Designing a minibinder against a LysR substrate-binding domain

Let's begin with a phenylalanine. It sits on a target loop just past the end of a strand, where both a strand and a helix of our 69-residue minibinder meet it. The target is a LysR substrate-binding domain-containing protein from Enterobacteriaceae. All the structures and binding effects here are computed, and none is measured.

Here is the target: MPLIGGFQEAYPEIDLELDFSDRVVDVIDEGFDVVFRVGQLSDSRLTSRQVARINMQLVASPAYVAKNGLPDSVESLAHHHCIQYRYPTTGRLEAWPLPEEYRGSLSFSKRLVCNSADARLGLALQGHGIALMPDLLSAPYLASGDLVVVLGQSVQKEYQLHLLWPTNKHAMPRLREFVDYFHHHLS

And here is the starting binder: RRERRRERRRRERRRGRRRREERRRRGEKPLFVAFVPPYDEEDDELDDESQDEWNYWLSVLRRFAGYVV

Co-folded model of the target and the binder:
């Protein structure tokens, strides 16, 4: 399932070193070969390739749905258990991408709030409520049937995942294999 | 305080670059991969909202990369 593991199995001769920096990264000045980025970056020194679309969707487990029903409208979310994410720096709750007519008007009466994306996924899987989730994380559980999409035609938002690398490295075989692998397996 | 944070970030960048260059000189050839959230790379500092967005996508991409607790 984890795509880095799949790449390592496919290309065992290519070593990876992953940097999960919590700061601004300058790909060239810091000597990185390639970066993942949500959203496009305009920099003439870098080559960019979109490798995936990330859809934010509401999800819940079949167990939750069996007990609480499947929401049939955005308005009905007010009566469901909603698992929300609180941003740690601002203290704000993540806004759900509701249709414009519901902006600011929907009040959740049954909510669980957490500050961890992983915990939110786990809580949804355990049947504790409906969560907003990038499909990058939910896809294996949607495929297995451990999660289902809630209000899929009404609540969604798309982001793009890119790989970026210094243009002078495009001839590097290991980099090309990395980029092609993720483009093939995420698109 | 802003200037001190800027200096610390520059030192961290230089340290990371030197480590990667040294490993390459020794013949070690990993792909050095980073994860960057959606914001303008020209900004050296992030406001609180941008920092929250960065931390969110970093956690998503960390799990996506197969780094599981």
């Amino acid at each position: 399932m984890p795509l880095i593991g799949g790449f390592q199995e496919a290309y065992p001769e290519i070593d990876l070193e992953l940097d999960f920096s919590d700061r601004v990264v300058d790909v060239i000045d810091e000597g990185f070969d390639v970066v993942f980025r949500v959203g496009q970056l305009s920099d003439s020194r870098l080559t960019s390739r979109q490798v995936a679309r990330i859809n934010m969707q509401l999800v819940a487990s079949p167990a939750y749905v069996a007990k609480n029903g499947l929401p049939d409208s955005v308005e009905s979310l007010a009566h469901h258990h909603c698992i929300q994410y609180r941003y740690p720096t601002t203290g704000r709750l993540e806004a759900w991408p509701l249709p414009e007519e519901y902006r600011g008007s929907l009040s959740f009466s049954k909510r669980l709030v957490c500050n961890s994306a992983d915990a939110r996924l786990g809580l949804a899987l355990q049947g504790h409520g409906i969560a907003l989730m990038p499909d990058l994380l939910s896809a294996p559980y949607l495929a297995s049937g451990d999660l289902v999409v809630v209000l899929g035609q009404s609540v969604q938002k798309e982001y793009q995942l890119h790989l970026l690398w210094p243009t002078n490295k495009h001839a590097m075989p290991r980099l090309r294999e990395f980029v092609d692998y993720f483009h093939h397996h995420l698109s | 305080r802003r200037e001190r944070r800027r200096e610390r970030r520059r030192r961290e960048r230089r340290r990371g670059r030197r480590r990667r260059e040294e490993r390459r000189r020794r013949g070690e050839k990993p792909l050095f991969v980073a994860f960057v959230p959606p914001y303008d790379e020209e900004d050296d500092e992030l406001d609180d909202e941008s920092q929250d967005e960065w931390n969110y996508w970093l956690s998503v991409l960390r799990r996506f990369a197969g780094y599981v607790v």

That phenylalanine is target Phe20. Beside it, the binder's strand slots between two stretches of target backbone and hydrogen-bonds to both. The binder's first helix faces charged target residues, including Arg23, Glu30 and Asp33, while its second runs from target Thr89 toward Leu136.

Mutant 1. In this binder, A34V/D43E is predicted to boost binding. On the binder's strand, Ala34 rests against target Phe32, while valine keeps the backbone pairing and also reaches target Asp19, Val25 and Val35. Binder loop residue 43 goes from grazing the target to having no lasting contact. The valine, a good strand former, is therefore the likelier cause, though we can't separate the two. Both mutations carry forward.

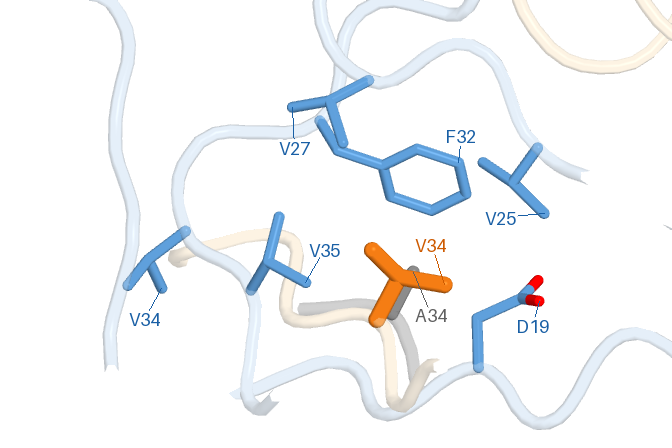
A34V is shown near target Asp19, Val25, Phe32 and Val35, with the old side chain gray, the new one orange and target residues blue. The close-ups each come from a single predicted structure, whose polar contacts are dashed; the description keeps to bonds found in a majority of the models.

Mutant 2. Against the running best, the R9N/S59D/F64L variant is predicted to bind better. In the binder's second helix, Asp59 hydrogen-bonds to the backbone of target Ala117, which serine only brushes. Leu64 keeps the phenylalanine's contact with target Leu136, trades Leu161 and Leu186 for Leu3 and Leu137, and pairs with the Leu3 backbone. In the first helix, residue 9 touches target Arg23 either way, but asparagine may ease charge repulsion. Any of these could contribute, and we keep all three.

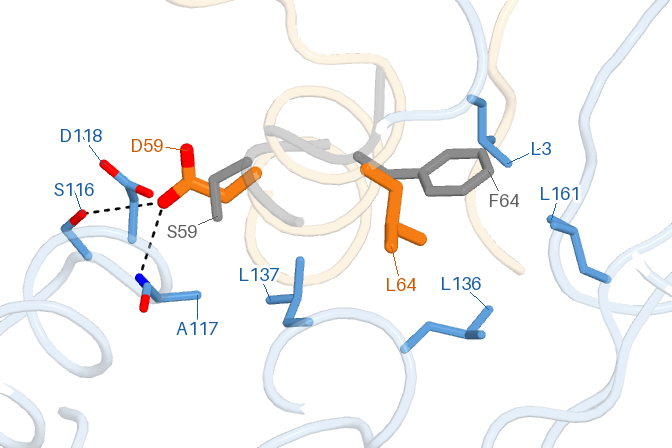
F64L and S59D are shown with target Leu3, Ala117, Leu136 and Leu137.

Mutant 3. With K29Q/D59N introduced, predicted affinity holds steady. Binder loop residue 29 keeps its backbone bond to target Arg174 and adds a side-chain one, while Asn59 loses the bond to target Ala117. Perhaps these cancel, or perhaps neither matters much. The running best stands.

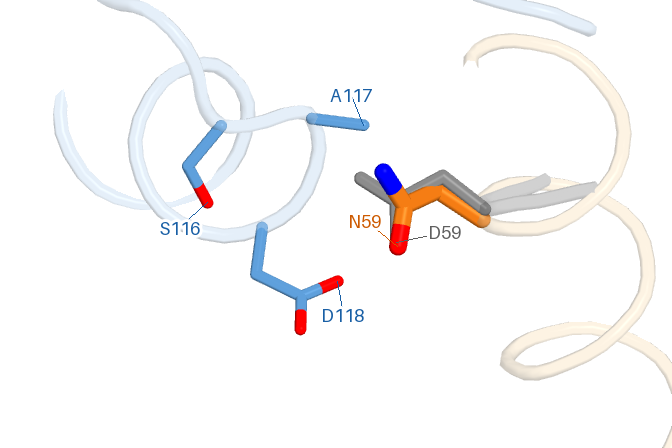
D59N is shown beside target Ser116, Ala117 and Asp118.

Mutant 4. R23A/V34A reduces binding in the model. The binder's first helix loses the salt bridge from its Arg23 to target Glu17, and strand residue 34 lets go of target Asp19 and Val35. Backbone pairing at 34 survives, so the missing side-chain contacts are the probable cost. We keep neither mutation.

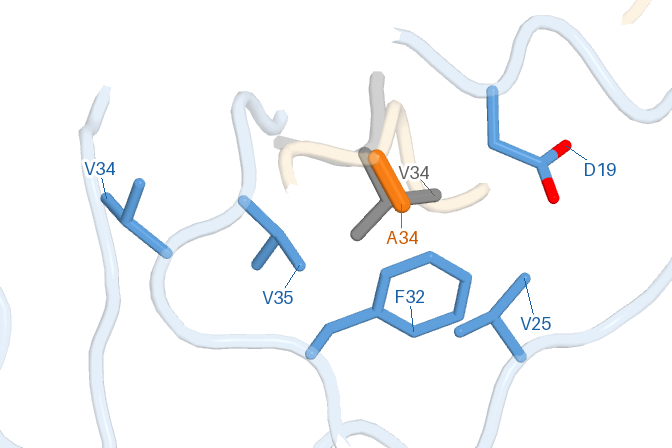
V34A is shown with target Asp19, Phe32 and Val35.

Mutant 5. Set against the running best, K29H/P30K has worse computed binding. In this binder loop, the backbone bond to target Arg174 passes from residue 29 to 30, and His29 pairs with target Asp15. Lys30 still touches Asp15 and even gains a salt bridge to target Glu17. Proline's rigidity just before the strand may be worth more than those gains, and we drop the pair.

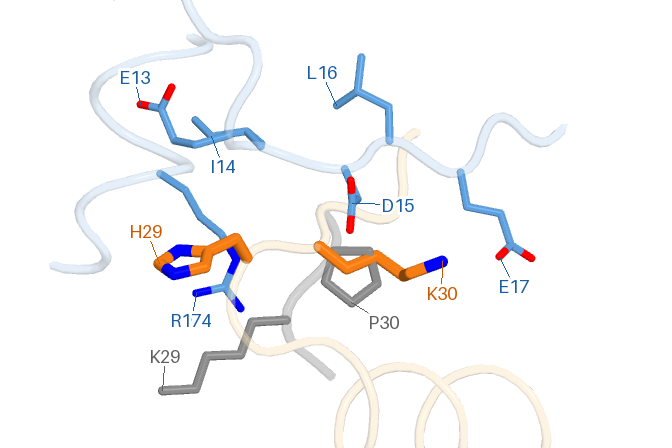
P30K and K29H are shown near target Asp15, Glu17 and Arg174.

Mutant 6. With N9R/K29F/W54F, modelled affinity falls. Binder Arg9 loses the asparagine's contact with target Arg23, plausibly through repulsion. In the second helix, Phe54 lacks tryptophan's ring NH and gives up both the bond to the target's Ser21 backbone and contact with Val24. Binder Phe29 merely preserves the backbone bond to target Arg174. We can't apportion the loss, and nothing is kept.

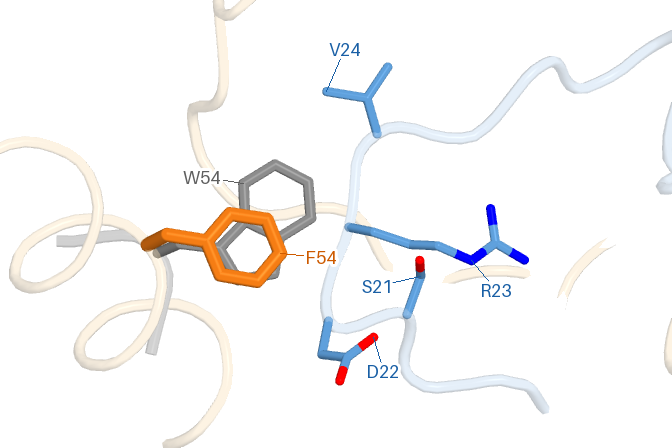
W54F is shown against target Ser21, Asp22, Arg23 and Val24.

Mutant 7. In this binder, N9R/V34A/W54Y is expected to reduce binding. Binder Arg9 again leaves target Arg23, and Ala34 again loses target Asp19 and Val35. Binder Tyr54 retains the tryptophan's packing and bonds to the backbones of target Ser21 and Arg23. That points suspicion at the first two mutations, but the whole set is discarded.

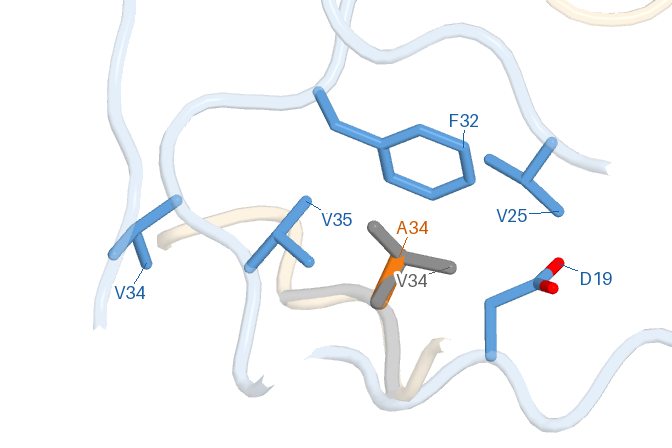
V34A is shown among target Asp19, Val25, Phe32 and Val35.

Mutant 8. The F35A/E41I variant is predicted to bind worse than the running best. Phe35, on the binder's strand, nestles among target Leu18, Phe20 and Phe36, of which alanine reaches only Phe20. In the following loop, Ile41 loses the glutamate's contact with target Leu41 and its bond to the Ser42 backbone. A hollow in the hydrophobic cluster is a plausible cost, though the loop may share the blame. Neither mutation stays.

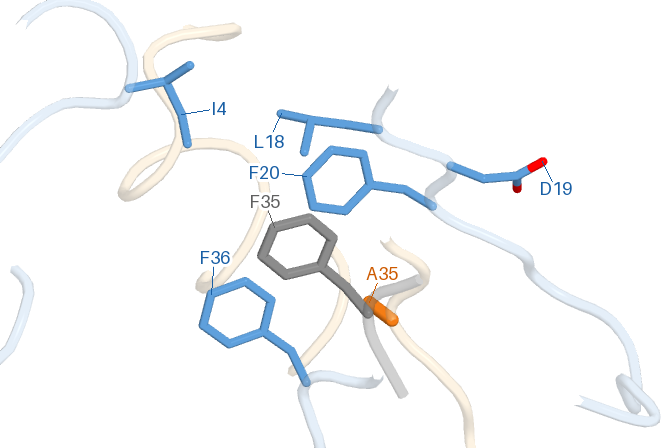
F35A is shown with target Leu18, Phe20 and Phe36.

Mutant 9. With F35G/E49R introduced, computed affinity drops. Binder Gly35 still pairs with target Asp19, but it has no side chain to pack and may loosen the strand. In the second helix, Arg49 replaces a salt bridge to target Arg92 with a like charge. Both changes look unfavorable, and the running best is unchanged.

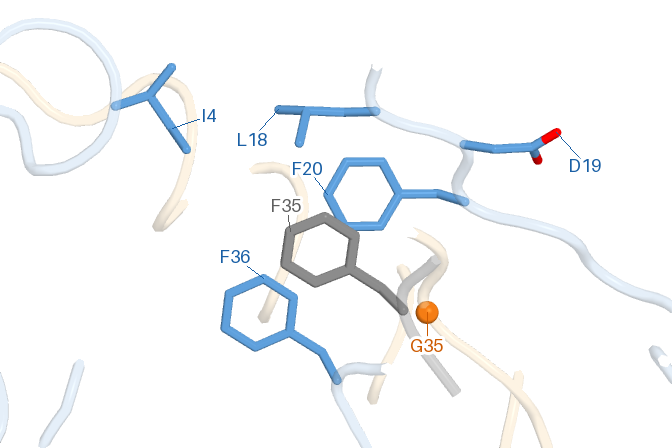
F35G is shown with target Leu18, Asp19, Phe20 and Phe36.

Mutant 10. E53L/L64I leaves predicted binding essentially unaltered. Both sit in the binder's second helix. Leu53 settles against target Tyr87, which glutamate hardly reaches, and Ile64 meets the same target leucines as Leu64. Nearby, binder Asp59 loses its bond to target Ala117, possibly offsetting the new packing. The pair seems tolerated, but isn't carried forward.

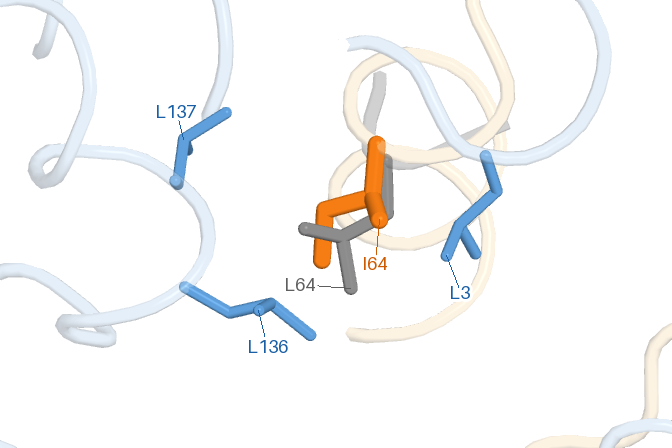
L64I is shown among target Leu3, Leu136 and Leu137.

Mutant 11. Compared with the running best, R24A/D48N has worse modelled binding. Arg24, in the binder's first helix, bonds to the backbone of target Gly31 and forms a salt bridge with Asp33. Alanine does neither. Binder residue 48 touches target Thr89 in both forms, so the lost arginine is the likelier explanation, despite its closeness to positive target Lys169. We set both mutations aside.

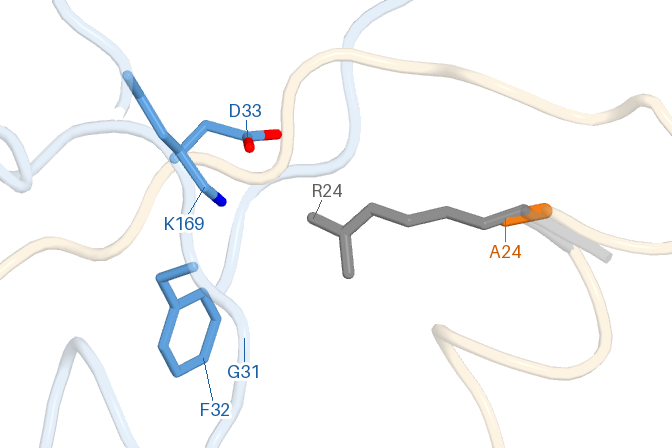
R24A is shown near target Gly31, Asp33 and Lys169.

Mutant 12. With D48L/L61A in place, predicted affinity falls. In the binder's second helix, Leu48 keeps the aspartate's contact with target Thr89, while residue 61 leaves target Val38 and touches Phe20. Alanine may underfill that hydrophobic space, or losing an aspartate near the helix's start may destabilize it. The running best stands.

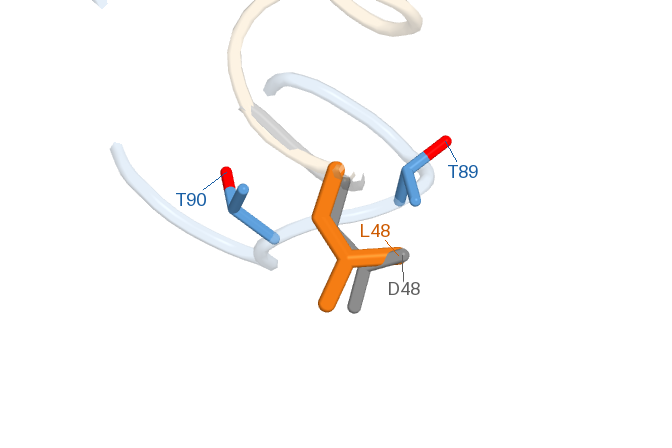
D48L is shown beside target Thr89 and Thr90.

Mutant 13. In this binder, V34W/Y67E sharply reduces computed binding. On the strand, Trp34 adds target Val25 and Val27 to the valine's contacts, though its bulk may strain the fit. Near the binder's end, residue 67 abandons target Phe20 and brings a negative charge close to target Asp118. Crowding, lost aromatic packing and repulsion could all contribute, and neither mutation is kept.

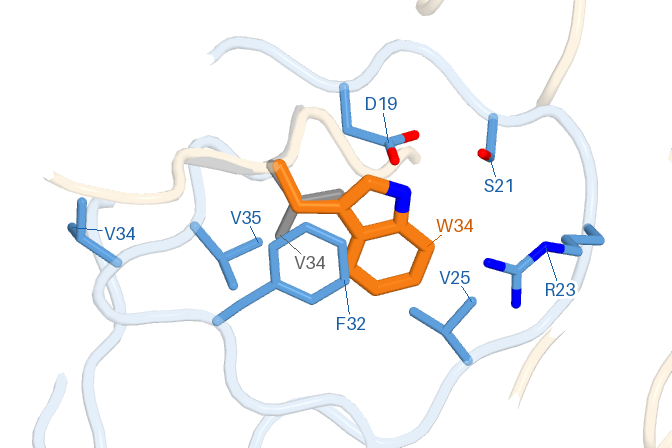
V34W is shown with target Asp19, Val25, Phe32 and Val35.

Mutant 14. The N9D/W54Y variant is predicted to bind better than the running best. Binder Asp9 keeps the contact with target Arg23 and now offers an opposite charge, although no salt bridge appears. Binder Tyr54 covers target Asp22 through Val24 as tryptophan does, but bonds to the backbone of Arg23 in place of Ser21. Tyrosine also appears in mutant 7, so it doesn't guarantee a gain, and the charge at 9 may matter. Both mutations carry forward.

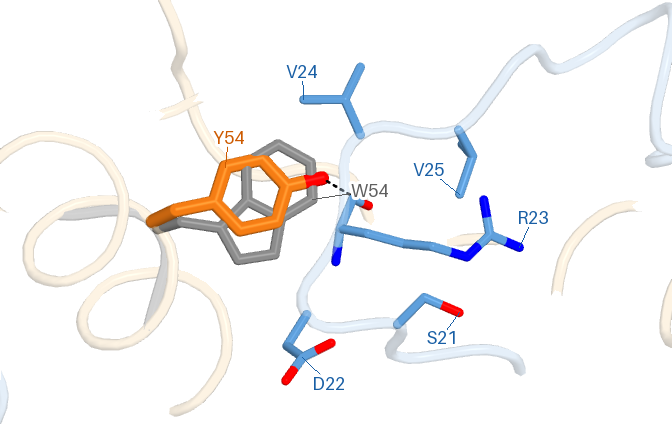
W54Y is shown against target Ser21, Asp22, Arg23 and Val24.

Mutant 15. With L31F/L58W/L61W introduced, modelled affinity falls steeply. Leu31, at the start of the binder's strand, occupies a pocket lined by target Ile14, Leu16, Leu175 and Phe178. Phenylalanine also reaches target Val34 and Met172. On the second helix, Trp58 adds target Ser21, and Trp61 adds target Phe20 and Leu161. Yet binder Val36 loses its backbone pairing with target Val38, suggesting that the combined bulk pries at the strand. We keep none of them.

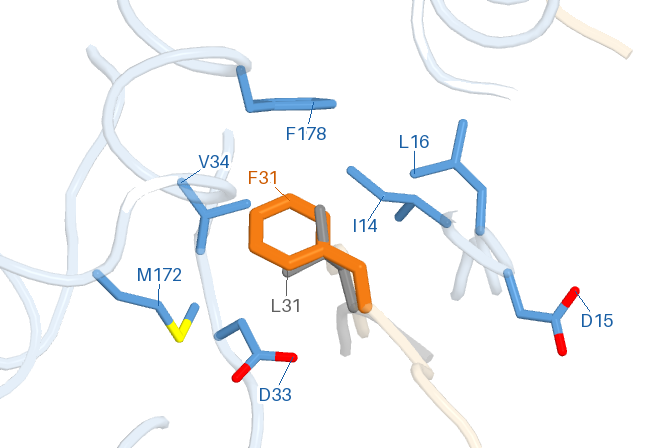
L31F is shown among target Ile14, Leu16, Met172 and Phe178.

Mutant 16. R13H/L31W/V36E is predicted to reduce binding greatly. His13, in the binder's first helix, exchanges a salt bridge with target Glu30 for a hydrogen bond to Asp29. Binder Trp31 reaches target Val34 and Met172, but its neighbors Lys29 and Val33 lose target Arg174 and Phe178, which again hints at crowding. Binder Glu36 gains a salt bridge to target Arg37, though it suits a strand less well than valine. The cause remains unresolved, and the set is dropped.

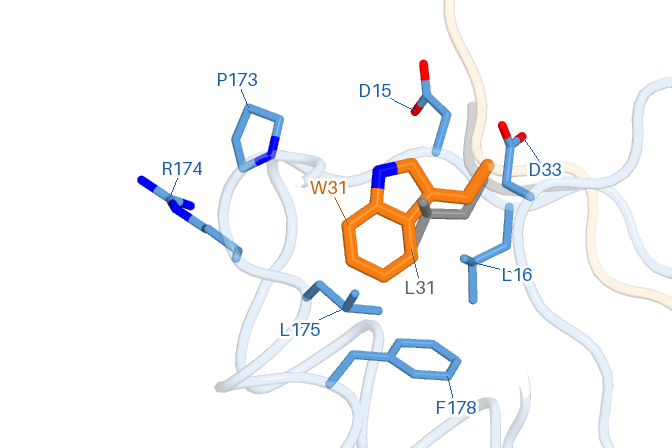
L31W is shown among target Leu16, Arg174, Leu175 and Phe178.

Our overall best, then, is mutant 14. It carries R9D/A34V/D43E/W54Y/S59D/F64L relative to the start, has a confidently modelled interface, and is predicted to bind far better.

Here is its sequence: RRERRRERDRRERRRGRRRREERRRRGEKPLFVVFVPPYDEEEDELDDESQDEYNYWLDVLRRLAGYVV

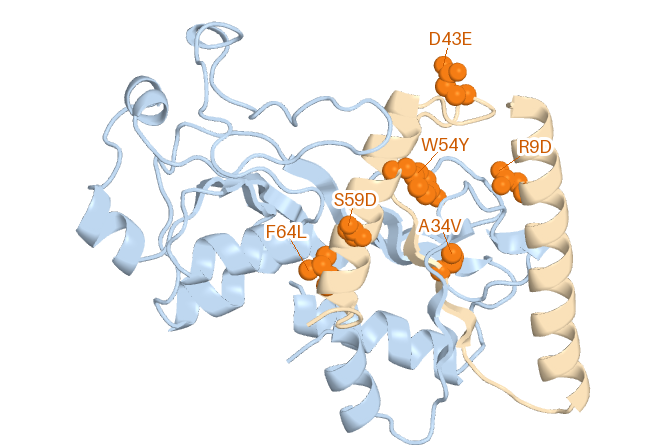
The whole final complex is shown with the target pale blue, the binder pale orange and the side chains that differ from the start as orange spheres.

So what does this target want? Remember that every mutation arrives in company, so single positions are inferences. The predictions favor a binder strand paired along both edges, with hydrophobic side chains that fit: leucine at 31, valine at 34 and 36, and phenylalanine at 35 against target Phe20. They favor proline just before that strand, and a first helix with arginines at 23 and 24 facing target acids, plus aspartate or asparagine at 9 facing target Arg23. In the second helix, they favor a hydrogen-bonding aromatic at 54, leucines at 58 and 61, and leucine or isoleucine at 64. They argue against trimming packed side chains to alanine or glycine, placing like charges by target Arg92 or Asp118, and above all putting large aromatics at binder positions 31 or 34, a feature of every mutant with a steep predicted loss.